Side-chain recognition between an antibody Fv and a bacterial HMA domain

Target, a bacterial HMA domain-containing protein: MQHTIINIKGMTCGGCTSSVTRVLSAISGVSEVNVSLEHANAEVTFDPDKTTLEAMHKVIDGAGFEVG

Starting Fv: VH: QVQLQESGPGLVKPSETLSLTCSVSGASVDDDFSIWIRQPAGKGLEWIGRFFPYLPTAYNPSLRSRVTMSVDTSKNQFSLKLTSVTAADTAVYYCARSRFTSSGLAGIAYWGQGTLVTVSS VL: DIQMTQSPATLSASVGDRVSITCRASQSVSSRLAWYQQKPGKAPKLLIYKASTLQSGVPSRFSGSGSGSEFTLTISSLQPDDFAIYYCQQYSSTLYTFGQGTKVEIK

Backbone model:
């Protein structure tokens, strides 16, 4: 298991954090997601044999937010 | 080199279902967003829907009640079904894919050549 | 959903002219705006994404500017190959929308 912090632009409300949590948690190999509106980031615990940071970035972008 | 090819019947009768398939080569169908777009003769582009694993499939609200997208990963294809068609659904249909770069999503970079579907009795 | 409005609808110009096309969004799309070129009988071709980033293989005479709700595509010196229809498209929302198109034609 690996841990990462992904900075996320464009989250402005609790609905945004719920959306990011949902799409990241749906990825096979992601075991824990903690999204912070205050810190504008997501802390993700994942299995690097099952998923990648690139896959996480794609779902965040696809949900309407920007990584970075 | 990513390539896309639309296939399906060019003529569909009113009230029936339009079915199209996009064959993807040079990349996995699951690696990027799969997109359908249409264009009636002499008119603008109309987005139909977008599919990606892990995300809810998004559809154009004006078509949402009649449209379904699906994916067959074993054939590396994605498909469109549009039910209850009328003459207003006559258009060139494009399958397409977005591209991701190091700076994020890069718009719709890959397009099929398009296939004309005519709705006529 | 987010409406995209292009102006002008038709633009008549000569080879060598500097031309600009404007795209306005009904609400902010940040920088998630793309421009496409379409020639008769062909699929659209991506020119610019993220408002101002030039797609690989696109000539440098094309440029994009703007953010939020107003965007501009500029062709610095129009060439014969540039007579086409141009579309803007937002991808900020999960519900993508295109502008209605701008035809650039020979004067």
């Amino acid at each position: 298991m690996q841990h990462t912090i992904i900075n996320i632009k464009g989250m402005t409300c609790g609905g945004c954090t719920s959306s990011v949590t949902r799409v990241l948690s749906a990825i096979s190999g992601v075991s824990e997601v903690n999204v912070s509106l205050e810190h504008a980031n997501a802390e993700v615990t994942f299995d690097p044999d099952k998923t990648t940071l690139e896959a996480m970035h794609k779902v965040i972008d696809g949900a309407g937010f920007e990584v970075g | 080199q990513v390539q896309l090819q639309e296939s399906g019947p060019g003529l569909v009768k009113p009230s029936e279902t339009l079915s199209l398939t996009c064959s993807v080569s040079g990349a996995s169908v699951d690696d990027d967003f799969s997109i359908w777009i249409r264009q009636p003769a002499g008119k603008g582009l109309e987005w139909i829907g977008r599919f990606f694993p892990y995300l809810p499939t998004a559809y154009n609200p004006s078509l949402r009640s009649r449209v379904t997208m699906s994916v067959d990963t074993s054939k590396n294809q994605f498909s469109l079904k549009l039910t209850s068609v009328t003459a207003a659904d006559t258009a060139v249909y494009y399958c397409a894919r977005s591209r991701f770069t190091s700076s994020g999503l890069a718009g719709i970079a890959y397009w099929g050549q398009g296939t004309l579907v005519t709705v006529s009795s | 959903d987010i409406q995209m409005t292009q102006s002008p609808a038709t633009l008549s110009a000569s080879v060598g002219d500097r031309v600009s096309i404007t795209c306005r969004a009904s609400q902010s799309v940040s920088s998630r705006l793309a421009w496409y070129q379409q020639k008769p009988g062909k699929a659209p071709k991506l020119l610019i994404y993220k408002a101002s980033t030039l797609q690989s293989g696109v000539p440098s005479r094309f440029s994009g500017s703007g953010s939020g709700s107003e965007f501009t595509l500029t062709i610095s010196s129009l060439q014969p190959d540039d007579f086409a229809i141009y579309y803007c498209q937002q991808y900020s929302s999960t519900l993508y929308t295109f502008g209605q198109g701008t035809k650039v034609e020979i004067k």

The site comprised target Val23, Ala26, Lys58, Val59, Asp61, Gly62 and Ala63 in helices, and Ile27, Ser28, Gly64, Phe65 and Glu66 in loops. It offered nonpolar surface, accessible backbone and a few charges. Binder residues are marked HC (heavy chain) or LC (light chain) and numbered sequentially along each chain.

Every structure and binding outcome here was computed, not measured. Each candidate was built from the current lead, initially the starting Fv, and its swaps were kept only if it became the new lead.

1. HC Phe100Gln with LC Arg32Asn was predicted to be detrimental to binding. Phe100, in CDR-H3, had packed against target Lys58 and Asp61, while Arg32, in CDR-L1, had made a salt bridge to Asp61 and hydrogen bonds to the backbone of Asp61 and Phe65. The variant could not be placed reliably, perhaps because neutral amides replaced both a ring and a charge.

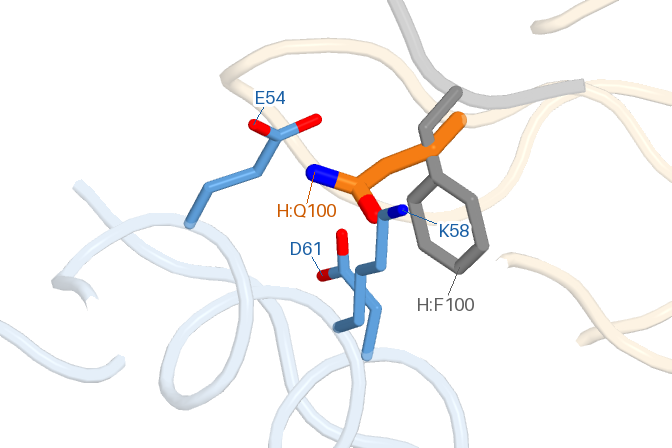
HC Phe100Gln overlaid on the earlier pose near target Glu54, Lys58 and Asp61, with the old side chain gray, the new one orange and target residues blue. The close-ups each come from a single predicted structure, whose polar contacts are dashed; the discussion ignores those that don't recur across predictions.

2. For HC Phe52Leu with HC Tyr54Trp, the bottom line was poorer predicted binding. In CDR-H2, Phe52 had rested on target Lys58 and Val59, and Tyr54 on Ala26, Ile27 and Val59. Shrinking one side chain while enlarging the other may have spoiled their fit, but no dependable pose emerged to show it.

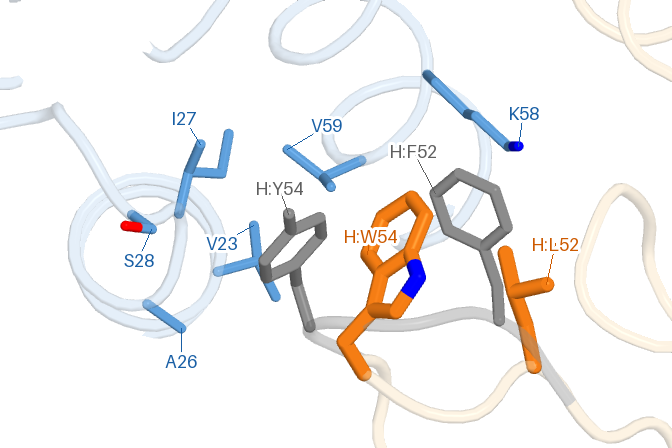
HC Phe52Leu and Tyr54Trp beside target Ala26, Ile27, Lys58 and Val59.

3. HC Leu105Phe seemed, in the model, highly favorable to binding, and gave a new lead. In CDR-H3, Leu105 had only grazed target Asp61, whereas Phe105 made a backbone hydrogen bond to it. HC Phe33 also gained packing on target Lys58, although HC Tyr54 lost Val59 and LC Arg32 lost its packing on Asp61. Since a phenyl ring cannot form an ordinary hydrogen bond, it probably helped by repositioning the loop.

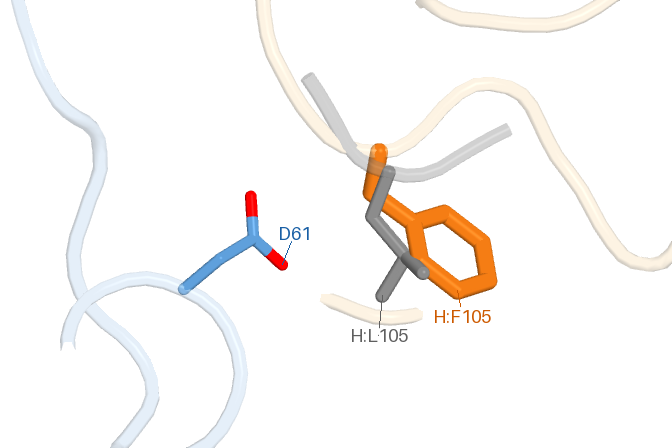
HC Leu105Phe beside target Asp61.

4. The expected effect of HC Phe33Ser on affinity was strongly detrimental. This CDR-H1 ring had covered target Lys58 and Gly62, and without it the binding mode was uncertain. Serine was probably too small and polar to cover that surface.

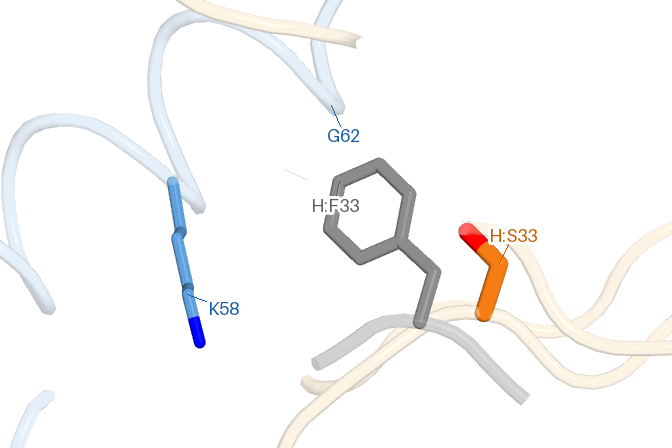
HC Phe33Ser beside target Lys58 and Gly62.

5. The variant with HC Tyr54Thr and HC Phe105Leu was predicted to be much the weaker binder. Tyr54 had lain against target Ala26 and Ile27, and Phe105 had bonded to Asp61. No clear pose was found. Undoing the helpful swap at 105 could have been reason enough, leaving threonine's own effect unknown.

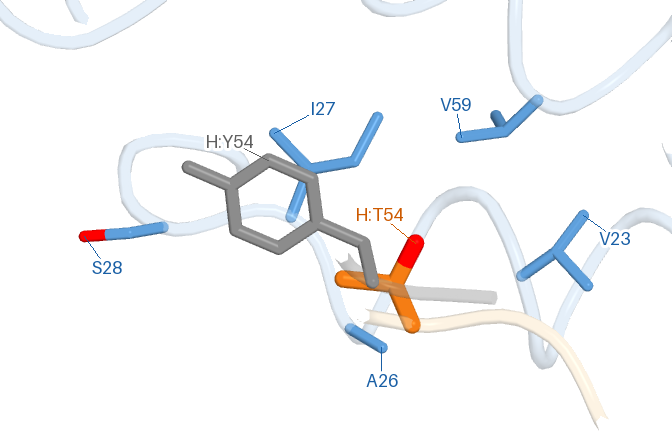
HC Tyr54Thr beside target Ala26, Ile27 and Val59.

6. With HC Tyr54Phe and HC Leu55Phe installed, the Fv was modelled as a far inferior binder, with no settled orientation. Tyr54, beside target Ala26 and Ile27, lost only its hydroxyl. Leu55, in CDR-H2, had nestled against target Val23, Val59 and Gly62, where a rigid ring may have been too bulky.

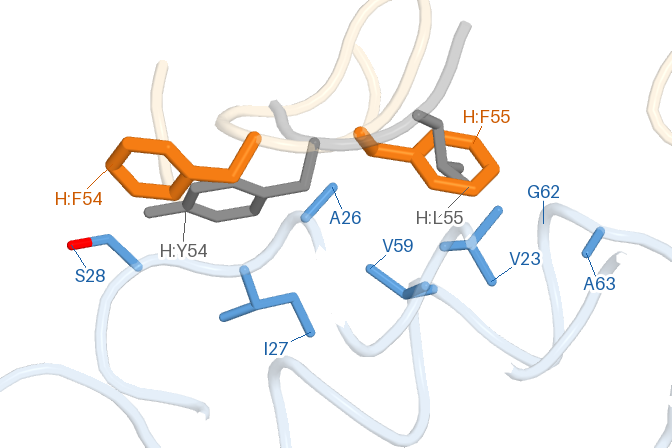
HC Tyr54Phe and Leu55Phe near target Val23, Ala26, Ile27, Val59 and Gly62.

7. HC Phe33Gln with HC Pro56Trp was computed to be very detrimental to binding. Phe33 had packed on target Lys58 and Gly62, while Pro56 had no consistent target contact. The complex was left unresolved, and either a polar group at 33 or a reshaped CDR-H2 could have been responsible.

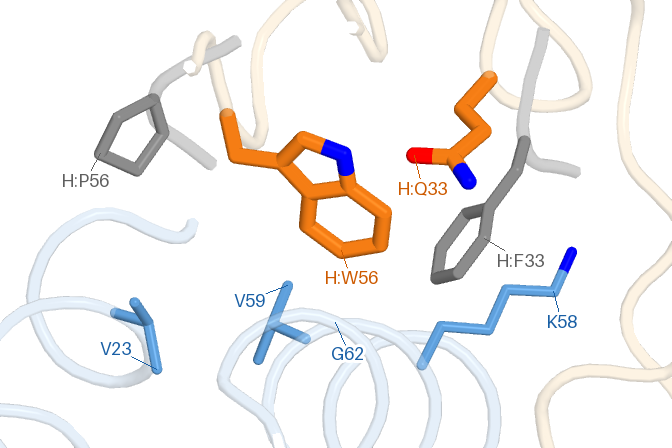
HC Phe33Gln and Pro56Trp near target Lys58, Val59 and Gly62.

8. For HC Arg50Met with LC Ser92Val, the prediction was much poorer binding, without a trustworthy pose. Arg50, in CDR-H2, had hydrogen-bonded to the backbone of target Gly62, which methionine's side chain could not do. Ser92, in CDR-L3, had merely brushed target Gly64, though valine may also have crowded that spot.

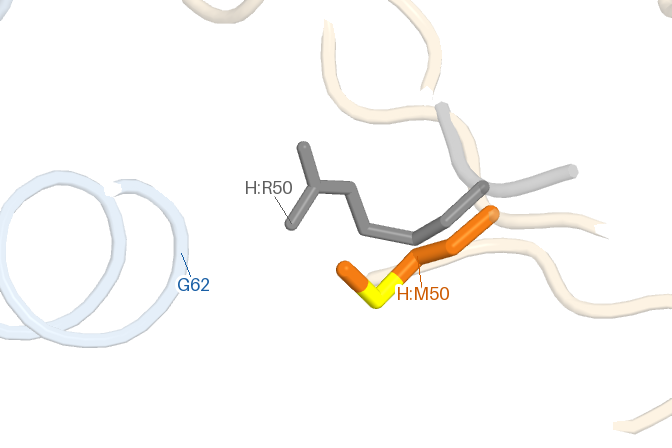
HC Arg50Met beside target Gly62.

9. LC Arg32Phe appeared highly unfavorable to predicted binding. Arginine had formed a salt bridge with target Asp61, and the phenylalanine variant had no convincing placement. This lone swap suggested that the carboxylate needed a charged, hydrogen-bonding partner, for which nonpolar bulk was no substitute.

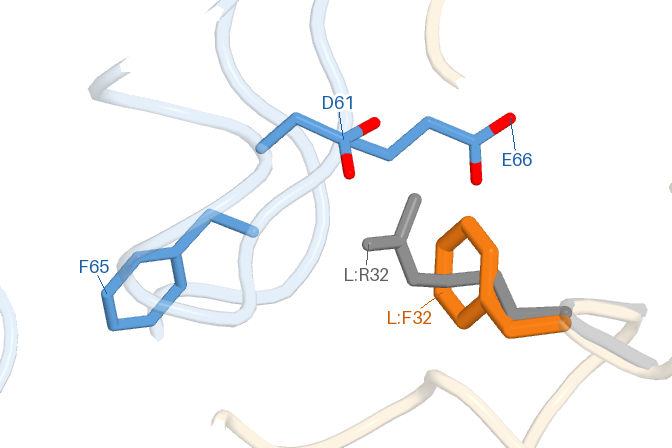
LC Arg32Phe overlaid on the earlier pose near target Asp61, Phe65 and Glu66.

10. From HC Phe52Tyr, essentially no effect on affinity was expected, and the current lead stood. Tyrosine packed on target Lys58 and Val59 as phenylalanine had, although HC Tyr54 lost contact with Ala26. The shared ring apparently did the work, and the hydroxyl was simply tolerated.

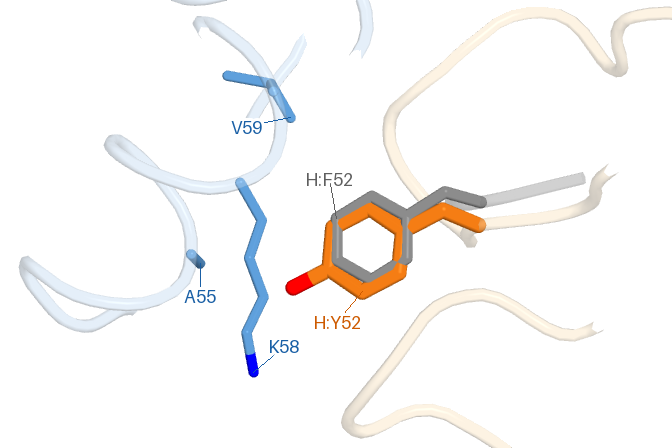
HC Phe52Tyr beside target Ala55, Lys58 and Val59.

11. The variant with HC Leu55Phe and HC Phe100Lys was computed to bind far more weakly, and its position was ill defined. Leu55 had fitted against target Val23, Val59 and Gly62, and Phe100 against Lys58 and Asp61. Crowding at 55 was again plausible, as was repulsion between the new lysine and target Lys58.

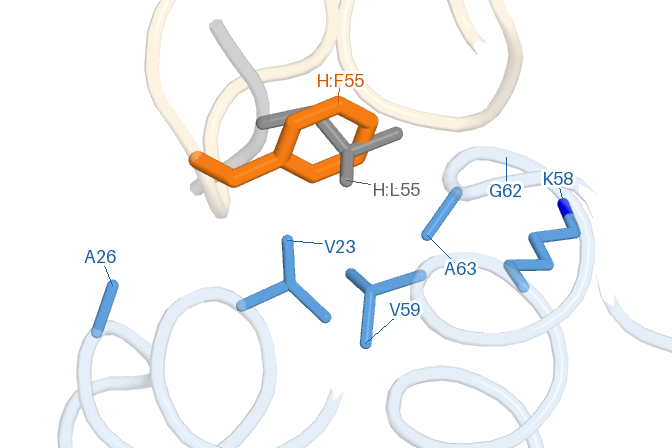
HC Leu55Phe near target Val23, Val59 and Gly62.

12. With HC Pro53Lys and HC Tyr54Trp, the Fv was predicted to be a superior binder, and it became the lead. Pro53 had scarcely reached target Val59, and Lys53 made no lasting contact. Trp54 packed on target Ile27 and Ser28, where tyrosine had met Ala26 and Ile27. The broad indole may have suited this loop, or removing proline may have relaxed CDR-H2. Tryptophan had fared worse in candidate 2, so its value probably depended on context.

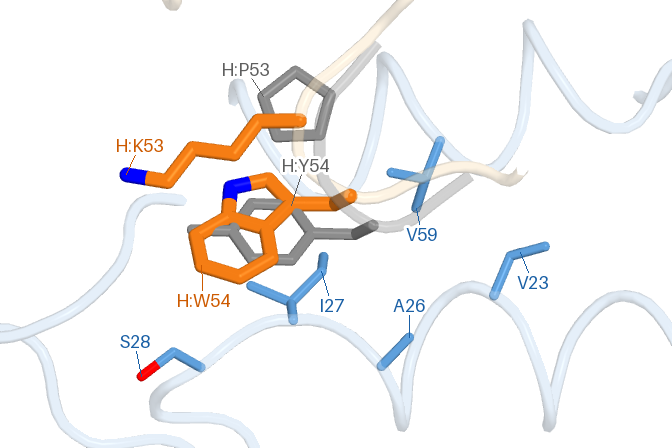
HC Pro53Lys and Tyr54Trp near target Ala26, Ile27, Ser28 and Val59.

13. HC Asp31Tyr with HC Arg50Ser was predicted to be severely detrimental to binding. Asp31, in CDR-H1, had made a backbone hydrogen bond to target Lys58, and Arg50 had bonded to the Gly62 backbone. No credible pose remained. Serine was probably too short to reach Gly62, and tyrosine removed a negative charge near the lysine.

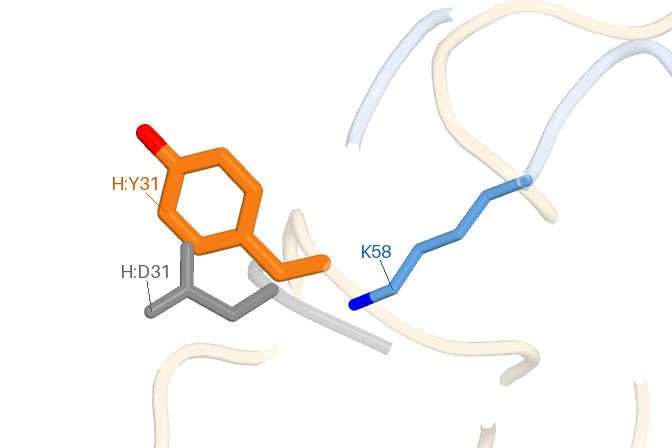
HC Asp31Tyr beside target Lys58.

14. For HC Leu55Arg with HC Phe100Leu, the result was far poorer modelled binding and an uncertain complex. Arginine brought charge to the nonpolar patch of target Val23, Val59 and Gly62, where burying it would be costly. Leucine at 100 also offered less flat surface to target Lys58 and Asp61.

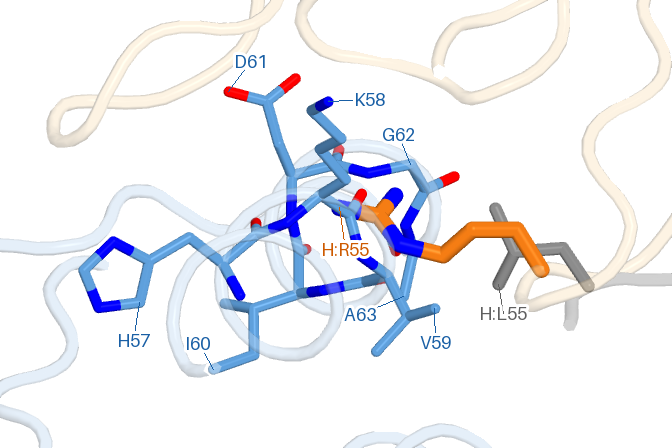
HC Leu55Arg overlaid on the earlier pose near target Lys58, Val59 and Gly62.

15. HC Leu55His with LC Arg32Lys seemed very unfavorable to binding in the model, which found no firm pose. Histidine put a polar ring where leucine had met target Val23, Val59 and Gly62. Lysine kept the charge at 32, but may not have reproduced arginine's combined salt bridge and backbone hydrogen bond to target Asp61.

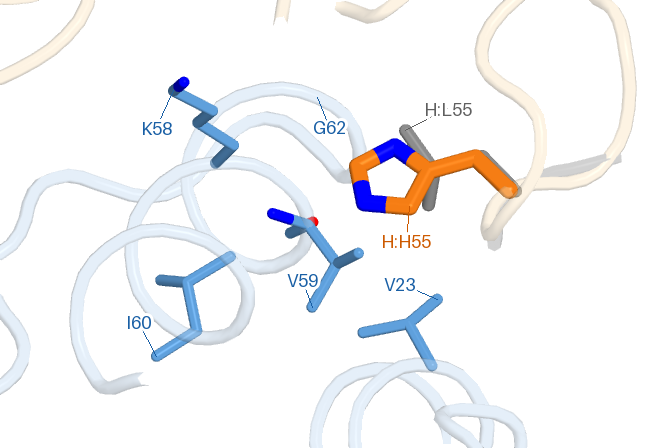
HC Leu55His near target Val23, Val59 and Gly62.

16. HC Phe33Leu with LC Thr94Leu had little expected effect on affinity, and neither was kept. Leu33 gave up the packing on target Lys58 and Gly62, and in CDR-L3, Leu94 skimmed Gly62 where threonine had packed on Ala63. HC Asp32 lost its salt bridge to target Lys58, and HC Trp54 lost Ser28. New packing may have compensated: Trp54 reached target Ala55 and Val59, and HC Phe100 reached Glu54.

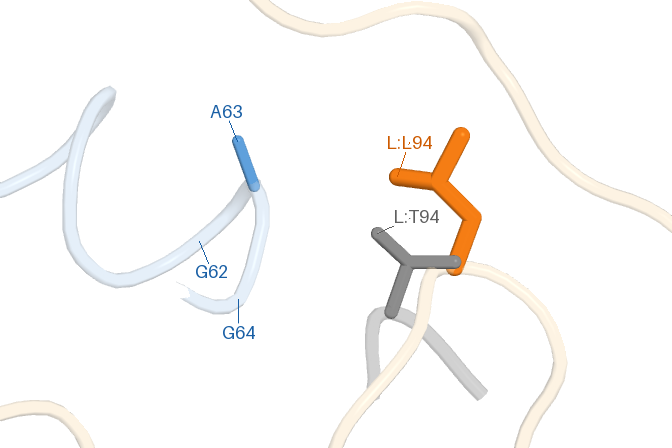
LC Thr94Leu beside target Gly62, Ala63 and Gly64.

17. The variant with LC Ser30Arg and LC Thr94Val was predicted to be the stronger binder, and took over as lead. In CDR-L1, Ser30 had hardly contacted target Glu66, whereas the longer, positive Arg30 formed a salt bridge with it. Val94 kept threonine's packing on target Ala63, with a similar shape but no hydroxyl. Both changes made chemical sense, and neither was tested alone.

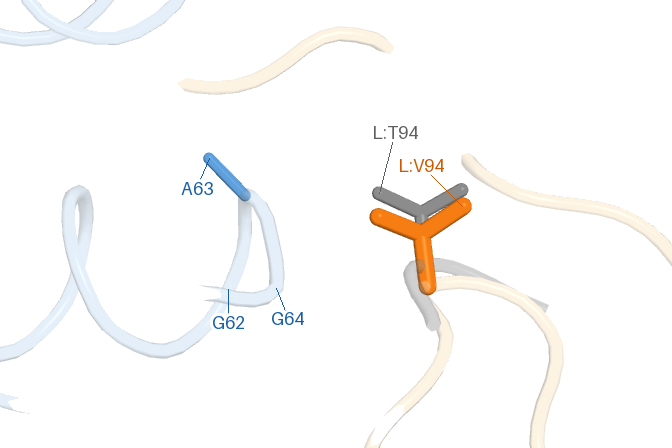
LC Thr94Val beside target Gly62, Ala63 and Gly64.

18. With HC Phe33Ile and HC Ala58Ser installed, the Fv was computed to be a far inferior binder. Ile33 lost the packing on target Lys58 and Gly62, and neither residue at HC 58, in CDR-H2, touched the target steadily. The salt bridge from LC Arg30 to target Glu66 disappeared, though HC Trp54 gained Val59 and LC Arg32 gained Gly64. Leucine had shed the same packing at 33 without an overall penalty, so that loss alone did not explain the result.

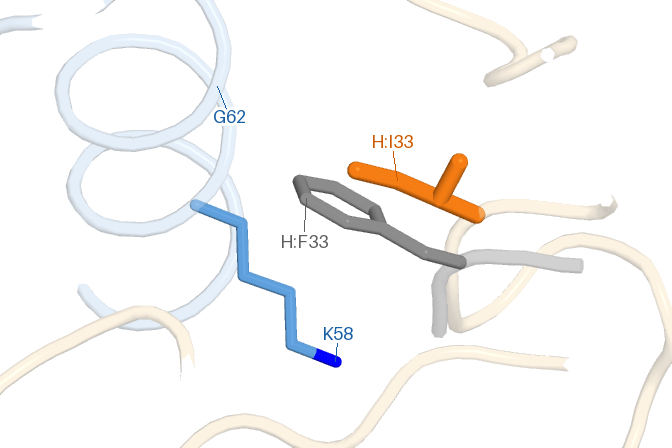
HC Phe33Ile beside target Lys58 and Gly62.

The best design was candidate 17, carrying HC Pro53Lys, Tyr54Trp and Leu105Phe with LC Ser30Arg and Thr94Val. It was predicted to bind far better than the starting Fv, with moderate confidence in the interface.

Final Fv: VH: QVQLQESGPGLVKPSETLSLTCSVSGASVDDDFSIWIRQPAGKGLEWIGRFFKWLPTAYNPSLRSRVTMSVDTSKNQFSLKLTSVTAADTAVYYCARSRFTSSGFAGIAYWGQGTLVTVSS VL: DIQMTQSPATLSASVGDRVSITCRASQSVRSRLAWYQQKPGKAPKLLIYKASTLQSGVPSRFSGSGSGSEFTLTISSLQPDDFAIYYCQQYSSVLYTFGQGTKVEIK

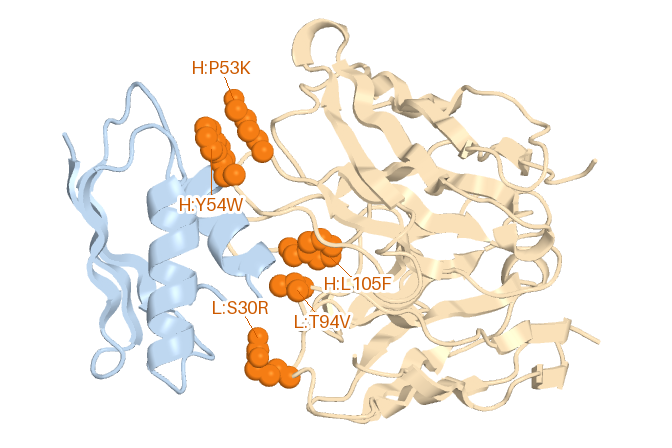
The final complex, with the target pale blue, the binder pale orange and side chains that differ from the start as orange spheres.

For this target, the predictions favored nonpolar packing around Lys58, Val59 and Gly62, supported by complementary charges. The packing came from phenylalanine at HC 33 and 100, phenylalanine or tyrosine at HC 52, and leucine at HC 55. Tryptophan at HC 54, paired with Lys53, covered target Ile27 and Ser28, and valine at LC 94 met Ala63. Phenylalanine at HC 105, with its backbone bond to target Asp61, gave the clearest single gain. Arginines at LC 30 and 32 paired with target Glu66 and Asp61, and aspartates at HC 31 and 32 engaged Lys58.

The predictions argued most directly against serine at HC 33, phenylalanine at LC 32 and leucine at HC 105. They also disfavored ringed or charged residues at HC 55 and replacements for HC Phe100 or Arg50, although those swaps were only tried in pairs, and Arg50 was not among the final design's contacts.